Minibinder variants against the putative pre-16S rRNA nuclease of Bordetella bronchiseptica

Target sequence: MPEETLLAFDFGEKKIGIAIGNTLTRQARPLEIIFSETRAARFGRIGQLLQEWQPQRAVVGLPLTLDGQEQPASARARRFANQLHGRFGLAVELVDERGSSMEAQQLLGTHAADDAVAAAVILQRYLDTLPQP

Starting binder sequence: SYRETFRRILEYLKNFSPEDKLEWGKDFLDMFKFQARISGGNEEFRKQVELLEKLVEIYFKEAEQ

Backbone model:
């Protein structure tokens, strides 16, 4: 399988956690938290990150209820994924993020857990599902 | 195994420019360092990351010469 660089997004309306990973390393790490109040500033920064890292595709967390149902946050995440595709031509996969914030807290403790770490947990789970070469 | 993964990384970077080898090597290293920090008791993984970090340091020194 060809090597790919991926970004992952933990979308929120006030903050977006971003992680980076690679199918060659099969590891993810936190990259950035975007705290932009305007849509233009938010997508401007995302565009800069895409230019810098040139990922082949992205992952967006899908915040389902614990029993797997869609909720208003799910619709917002889907819209965000569509905006990434529409604005940047970025291929995006939506992935189940249930428990990713809790896992981040368990791994790093409450003082170190943040949205970028949650995004890294999401991306690491995704990387762990890919076939090993 | 981490040995196989590292071998693939070196092969992937084989024909990169010296600058690109350093840039990609540091990014790959940062991915491993984060995961090693959160891995807890996986001593084998932490040792492999320490070896990778040392190799990246050698690259920095060689690039400066």

All structures here, and every verdict on whether a mutation strengthens, weakens or preserves binding, are computed rather than measured.

1. What is the expected binding outcome of F34I in the starting binder? Probably much diminished binding. F34, on the binder's second helix, rests against R29, P30 and L108 of the target. With isoleucine there, the binder cannot be placed reliably, so its new contacts are unknown. A shorter, branched side chain probably cannot cover the same surface as the flat ring. The starting design stays.

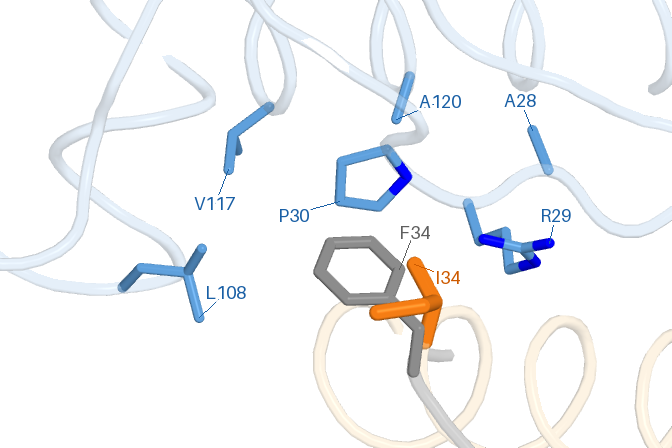
F34I laid onto the starting design's pose, with the old side chain in gray, the new one in orange and target residues including R29, P30 and L108 in blue. In every panel, a dashed line is a polar contact in that particular model; the description keeps to bonds found in a majority of the models.

2. Is the pair I9A and F32M a predicted upgrade? No, a large downgrade. I9, on the binder's first helix, touches target L24, while F32, on the second, lies against target T25 and Q27. The variant has no dependable modelled complex. Trimming one side chain and trading a ring for a flexible chain may loosen the hold on this stretch, but neither mutation can be blamed alone. Both are dropped.

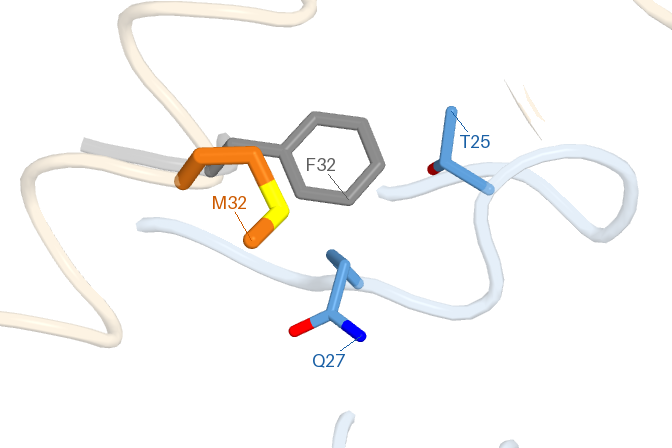
F32M beside target residues T25 and Q27.

3. Gain, loss or no change from Q35D? A large predicted loss. The binder's Q35, on the second helix, sits against target Q27 and Q124, and hydrogen bonds to Q124 and the backbone of A28. No trustworthy arrangement emerges for the variant. Aspartate is shorter, charged and unable to donate a side-chain hydrogen bond, so it probably cannot bridge these partners. Q35 remains.

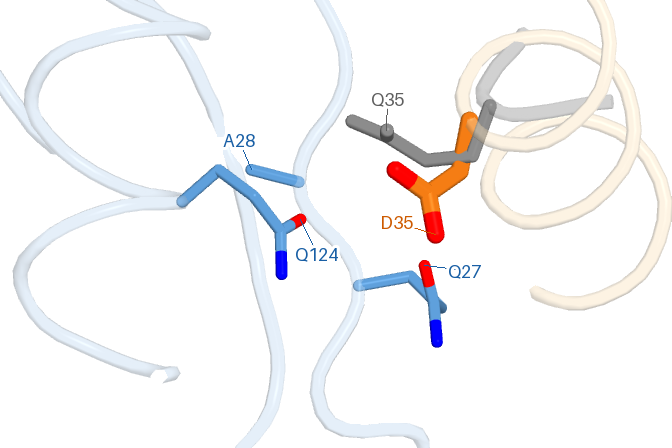
Q35D laid onto the starting design's pose, near target Q27, A28 and Q124.

4. Is binding to the target diminished in the D27N variant? No; it is predicted to be greatly enhanced. D27, on the binder's second helix, forms a salt bridge with target R29 and touches W53. Asparagine stays against W53 and hydrogen bonds to R29. Elsewhere, binder F34 gains target V117, and binder I9 loses target L24. A neutral amide may be easier than a carboxylate to shield from water beside the tryptophan. This becomes the best design so far.

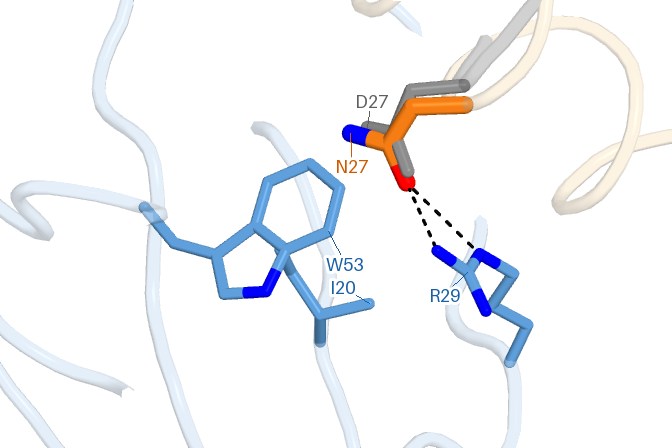
D27N among target residues I20, R29 and W53.

5. Should M31Q be classed as affinity-enhancing, affinity-reducing or neutral? Strongly affinity-reducing, by prediction. M31, midway along the binder's second helix, nestles among target I20, G21, N22, T25, Q27 and R29. Glutamine has a similar length, yet leaves the binder's placement uncertain. Its polar tip is probably a poor fit for an enclosed spot that suits a hydrophobic group. The mutation is discarded.

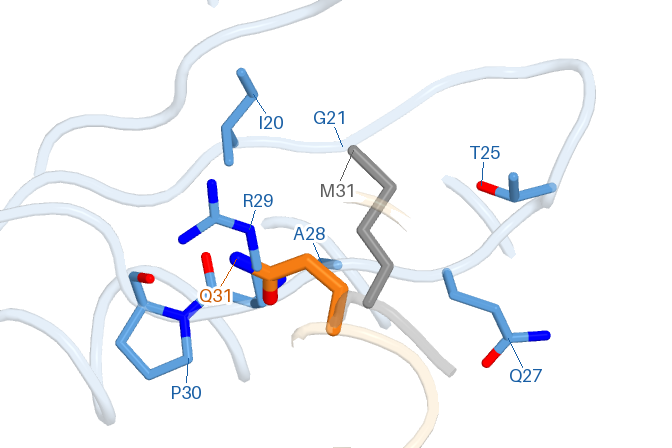
M31Q laid onto the earlier design's pose, with target residues including I20, T25, Q27 and R29.

6. What is the expected binding outcome of F34L? Probably far weaker binding. In the best design so far, the ring of F34 spans target R29, P30, L108 and V117, linking a strand to the neighboring helical surface. The leucine variant yields no reliable complex. Since leucine is also hydrophobic, the result suggests that the ring's size and shape matter. F34 is retained.

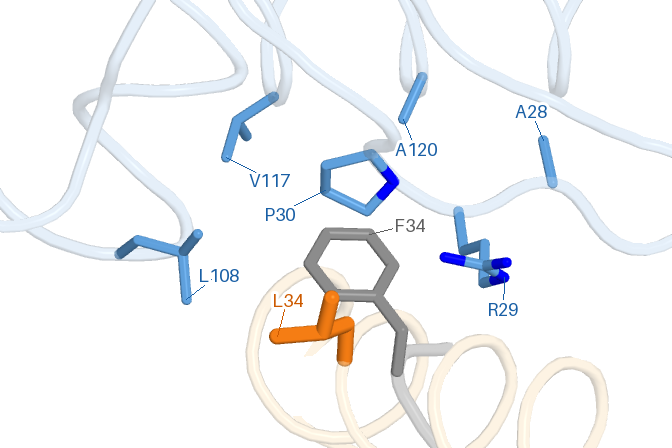
F34L laid onto the earlier design's pose, facing target R29, P30, L108 and V117.

7. Is F34I an upgrade now that the binder carries N27? No, it is again a large predicted downgrade. The mutation removes the ring that meets target R29, P30, L108 and V117, and once more the bound position is unresolved. The benefit of D27N apparently cannot offset a smaller side chain here, so the best design so far is unchanged.

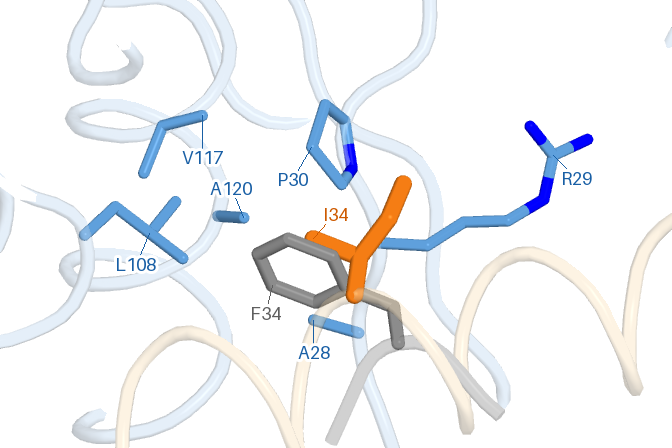
F34I laid onto the D27N design's pose, near target R29, P30, L108 and V117.

8. Gain, loss or no change from M31I together with F60R? A predicted gain. The binder's I31 keeps only target Q27 and R29 from methionine's wider set of neighbors. Position 60, on the binder's third helix, makes no lasting target contact with either side chain. Meanwhile, binder I9, F34 and F45 pick up target T25, A120 and Q27, respectively, and binder Q35 no longer presses against target Q124, though their hydrogen bond persists. The interface may settle a little differently, but the credit cannot be assigned to either mutation. Both are carried forward.

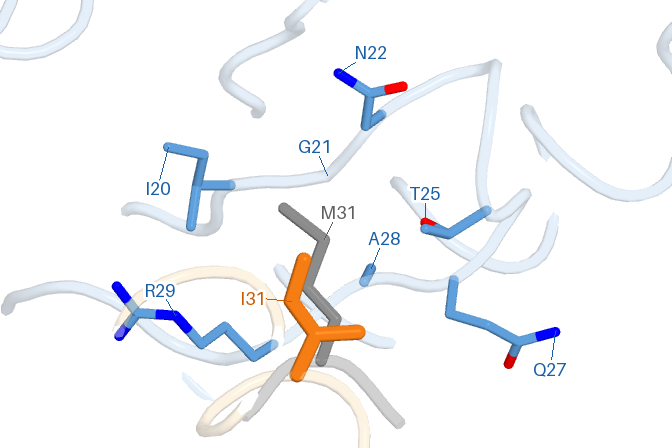
M31I with target residues including I20, N22, Q27 and R29.

9. Is binding diminished in the E23D variant? Yes, the prediction is for weaker binding. E23, early in the binder's second helix, leans on target W53 while lying close to the like charge of target E52. Aspartate keeps the negative charge but has no consistent contact with the target. Being shorter, it probably gives up the W53 contact for little in return. It is not adopted.

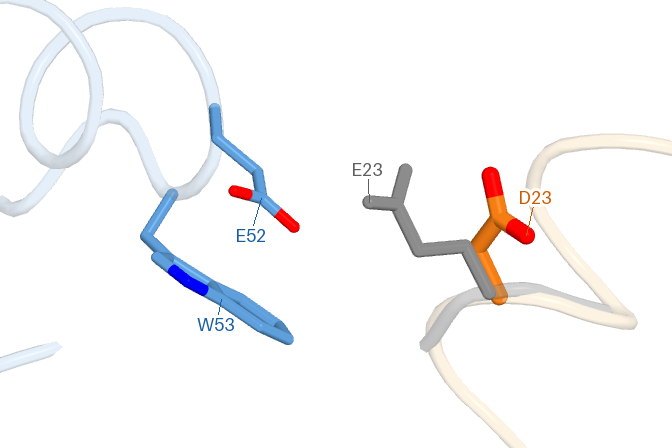
E23D next to target E52 and W53.

10. Is R37K affinity-enhancing, affinity-reducing or neutral? It is predicted to be about neutral. R37, toward the end of the binder's second helix, only grazes target L108, and lysine makes no regular contact. The positive charge is preserved and little contact is at stake, which likely explains the tolerance. The design keeps R37.

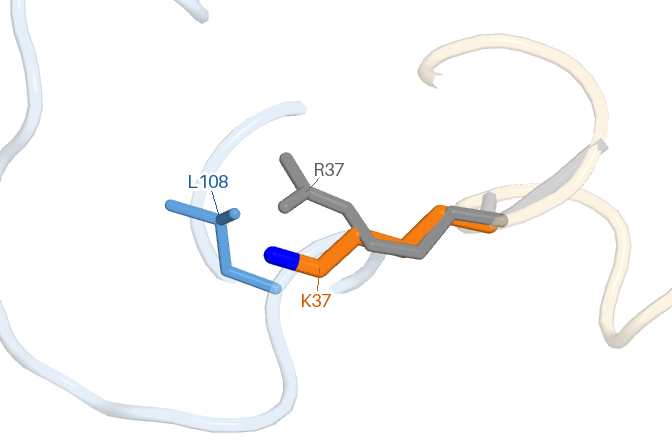
R37K near target L108.

11. What is the expected binding outcome of R8Q? Probably diminished binding. In the best design so far, R8 on the first helix lies against target L24, and glutamine does the same, so the contacts do not explain the drop. Losing a positive charge in the general vicinity of target E3 is one untested possibility. R8 stays.

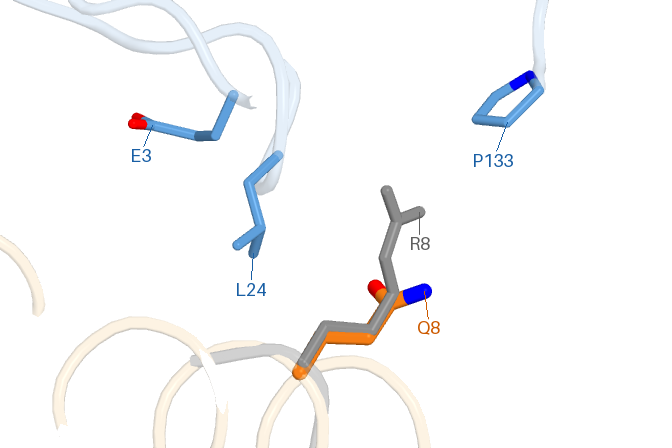
R8Q with target residues E3, L24 and P133.

12. Is the combination of N27Q and F32E an upgrade? No, a steep predicted downgrade. Glutamine at binder position 27 still touches target W53 but lacks asparagine's hydrogen bond to R29. Glutamate at binder position 32 hydrogen bonds to target Q27, replacing the ring's packing against T25 and Q27. The binder's T5 gains target T25, and its I9 and F28 gain target L24, while its E23, F34 and F45 lose target W53, A120 and Q27, respectively. Either mutation, or both, could be responsible, and neither is kept.

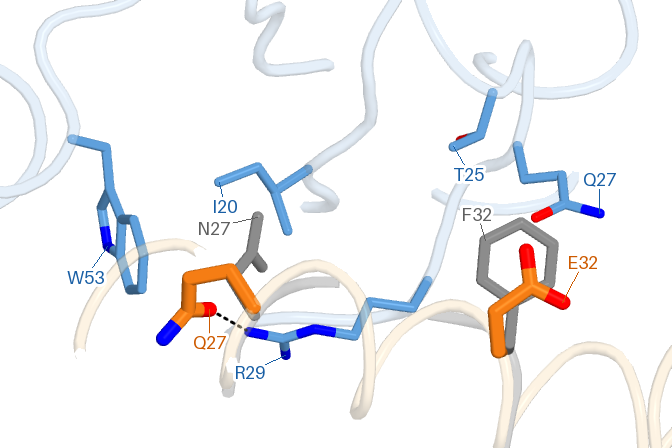
The binder mutations N27Q and F32E with target I20, T25, Q27, R29 and W53.

13. Gain, loss or no change from E23K? A gain in predicted binding. Lysine preserves glutamate's contact with target W53 and adds a hydrogen bond to the backbone of target E52. It also replaces a negative charge beside that acidic residue with a positive one. Relief of repulsion and the new bond plausibly both contribute. K23 joins N27, I31 and R60 in the best design so far.

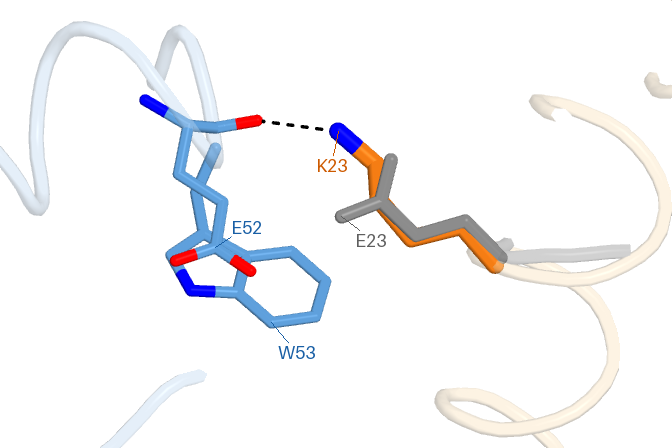
E23K beside target E52 and W53.

14. Is binding diminished in the Y12N variant? No, it is predicted to be essentially undiminished. Y12, on the binder's first helix, touches target E3 and L24 and hydrogen bonds to E3. Asparagine retains only the L24 contact. The bond to E3 apparently adds little, perhaps because water readily substitutes for it at this loop near the target's N-terminus. With nothing gained, Y12 remains.

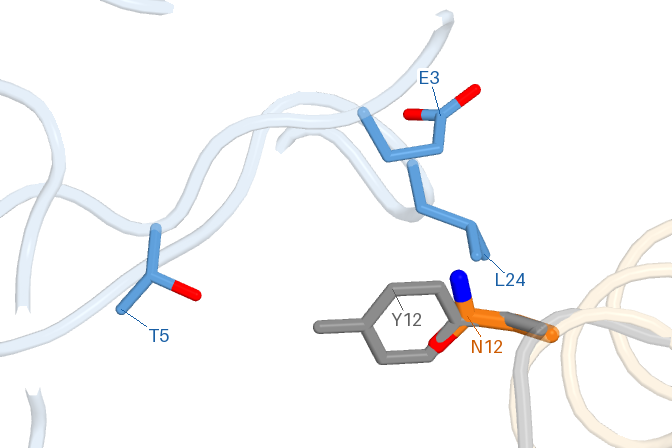
Y12N with target residues E3, T5 and L24.

15. Does K23Y count as affinity-enhancing, affinity-reducing or neutral? It is computed to be sharply affinity-reducing. Lysine hydrogen bonds to the backbone of target E52 and touches W53; tyrosine hydrogen bonds to E52 and lies against both residues. These contacts do not account for so large a fall. The positive charge or flexibility of lysine may be worth more than the ring's extra surface. K23 is kept.

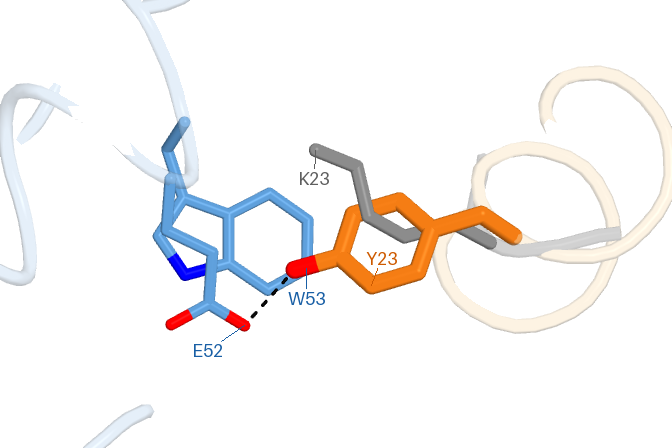
K23Y alongside target E52 and W53.

16. What is the expected binding outcome of W24N with F34I? Probably severely diminished binding. On the binder's second helix, W24 meets target T5 and W53, while F34 now covers target R29, P30, V117 and A120. The double variant cannot be positioned with any certainty. F34I alone is very damaging in steps 1 and 7 and could suffice here, leaving the effect of W24N unknown. Both are set aside.

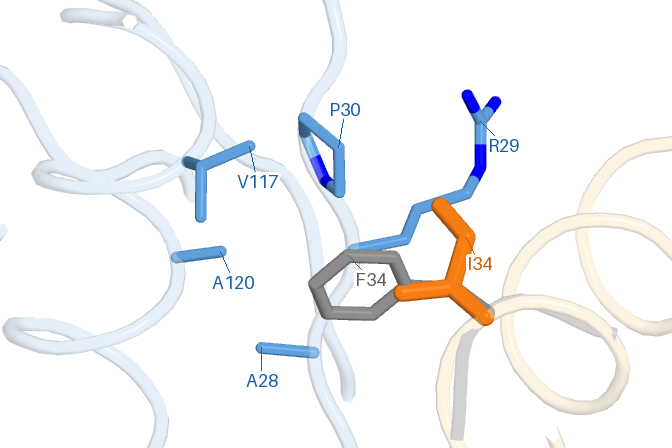
F34I laid onto the earlier design's pose, among target A28, R29, P30, V117 and A120.

17. Is R37Y a predicted upgrade? No, more of a sidegrade. The binder's arginine brushes target L108, and tyrosine finds no stable partner on the target. Together with step 10, this suggests a position at the rim, where neither a positive charge nor an aromatic ring contributes much. R37 stays.

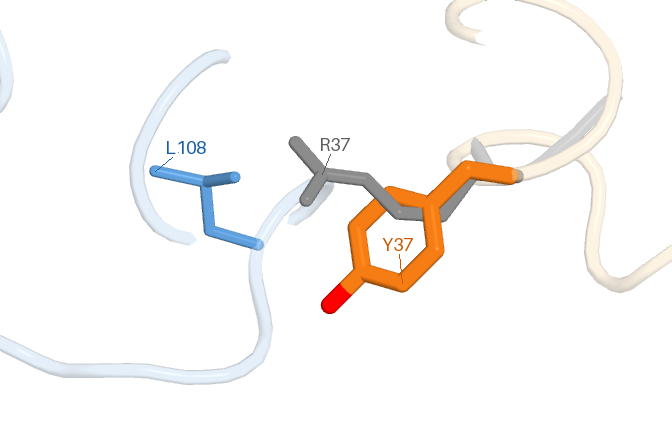
R37Y near target L108.

18. Gain, loss or no change from W24R? No appreciable change is predicted. The binder's tryptophan rests on target T5 and W53, whereas arginine makes only glancing contact with those residues and Q54. The ring therefore seems dispensable, at least when another long side chain replaces it, though the contacts do not show what makes up for it. The mutation is not carried forward.

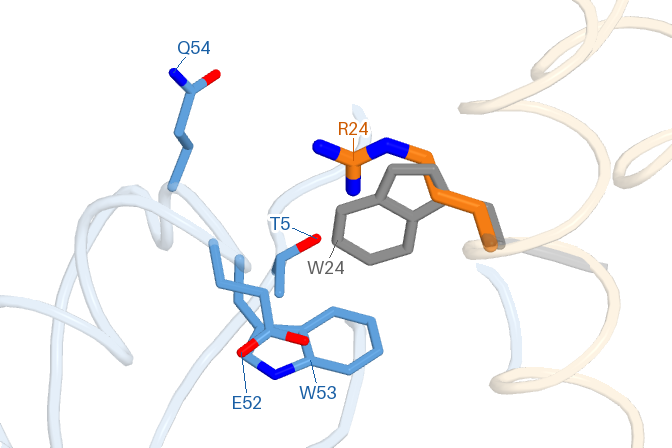
W24R with target residues T5, E52, W53 and Q54.

The best design overall is the one from step 13, carrying E23K, D27N, M31I and F60R. It is predicted to bind far better than the starting design, and its interface is modelled with confidence.

Its sequence: SYRETFRRILEYLKNFSPEDKLKWGKNFLDIFKFQARISGGNEEFRKQVELLEKLVEIYRKEAEQ

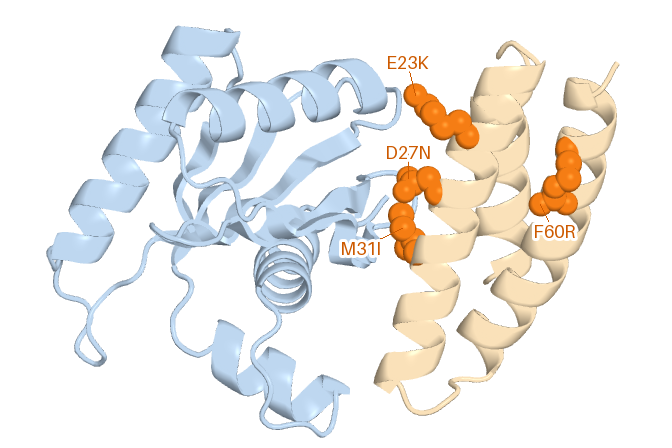
The whole final complex, with the target in pale blue, the binder in pale orange and the side chains that differ from the start as orange spheres.

For this target, the predictions favor a binder whose second helix lies across target residues T25 to P30, with W53 on one side and V117, A120 and Q124 on the other. Binder position 34 prefers phenylalanine over target R29 and P30, and position 35 prefers glutamine, which reaches the A28 backbone and Q124. Position 27 does best with neutral asparagine beside target R29 and W53, and position 23 with lysine beside target E52. Position 31 appears to need a hydrophobic side chain, either methionine or isoleucine, the latter tested only alongside F60R. Arginine is preferred to glutamine at position 8. Keeping binder I9 and F32 is prudent, although each is changed only as part of a pair, while positions 12, 24 and 37 tolerate the single mutations tried.

The predictions argue against leucine or isoleucine at binder position 34, glutamine at 31, acidic side chains at 23, 27 or 35, and tyrosine at 23. They also caution against judging a side chain by its contacts alone: a salt bridge can fare worse than a neutral hydrogen bond, and added packing need not mean stronger predicted binding.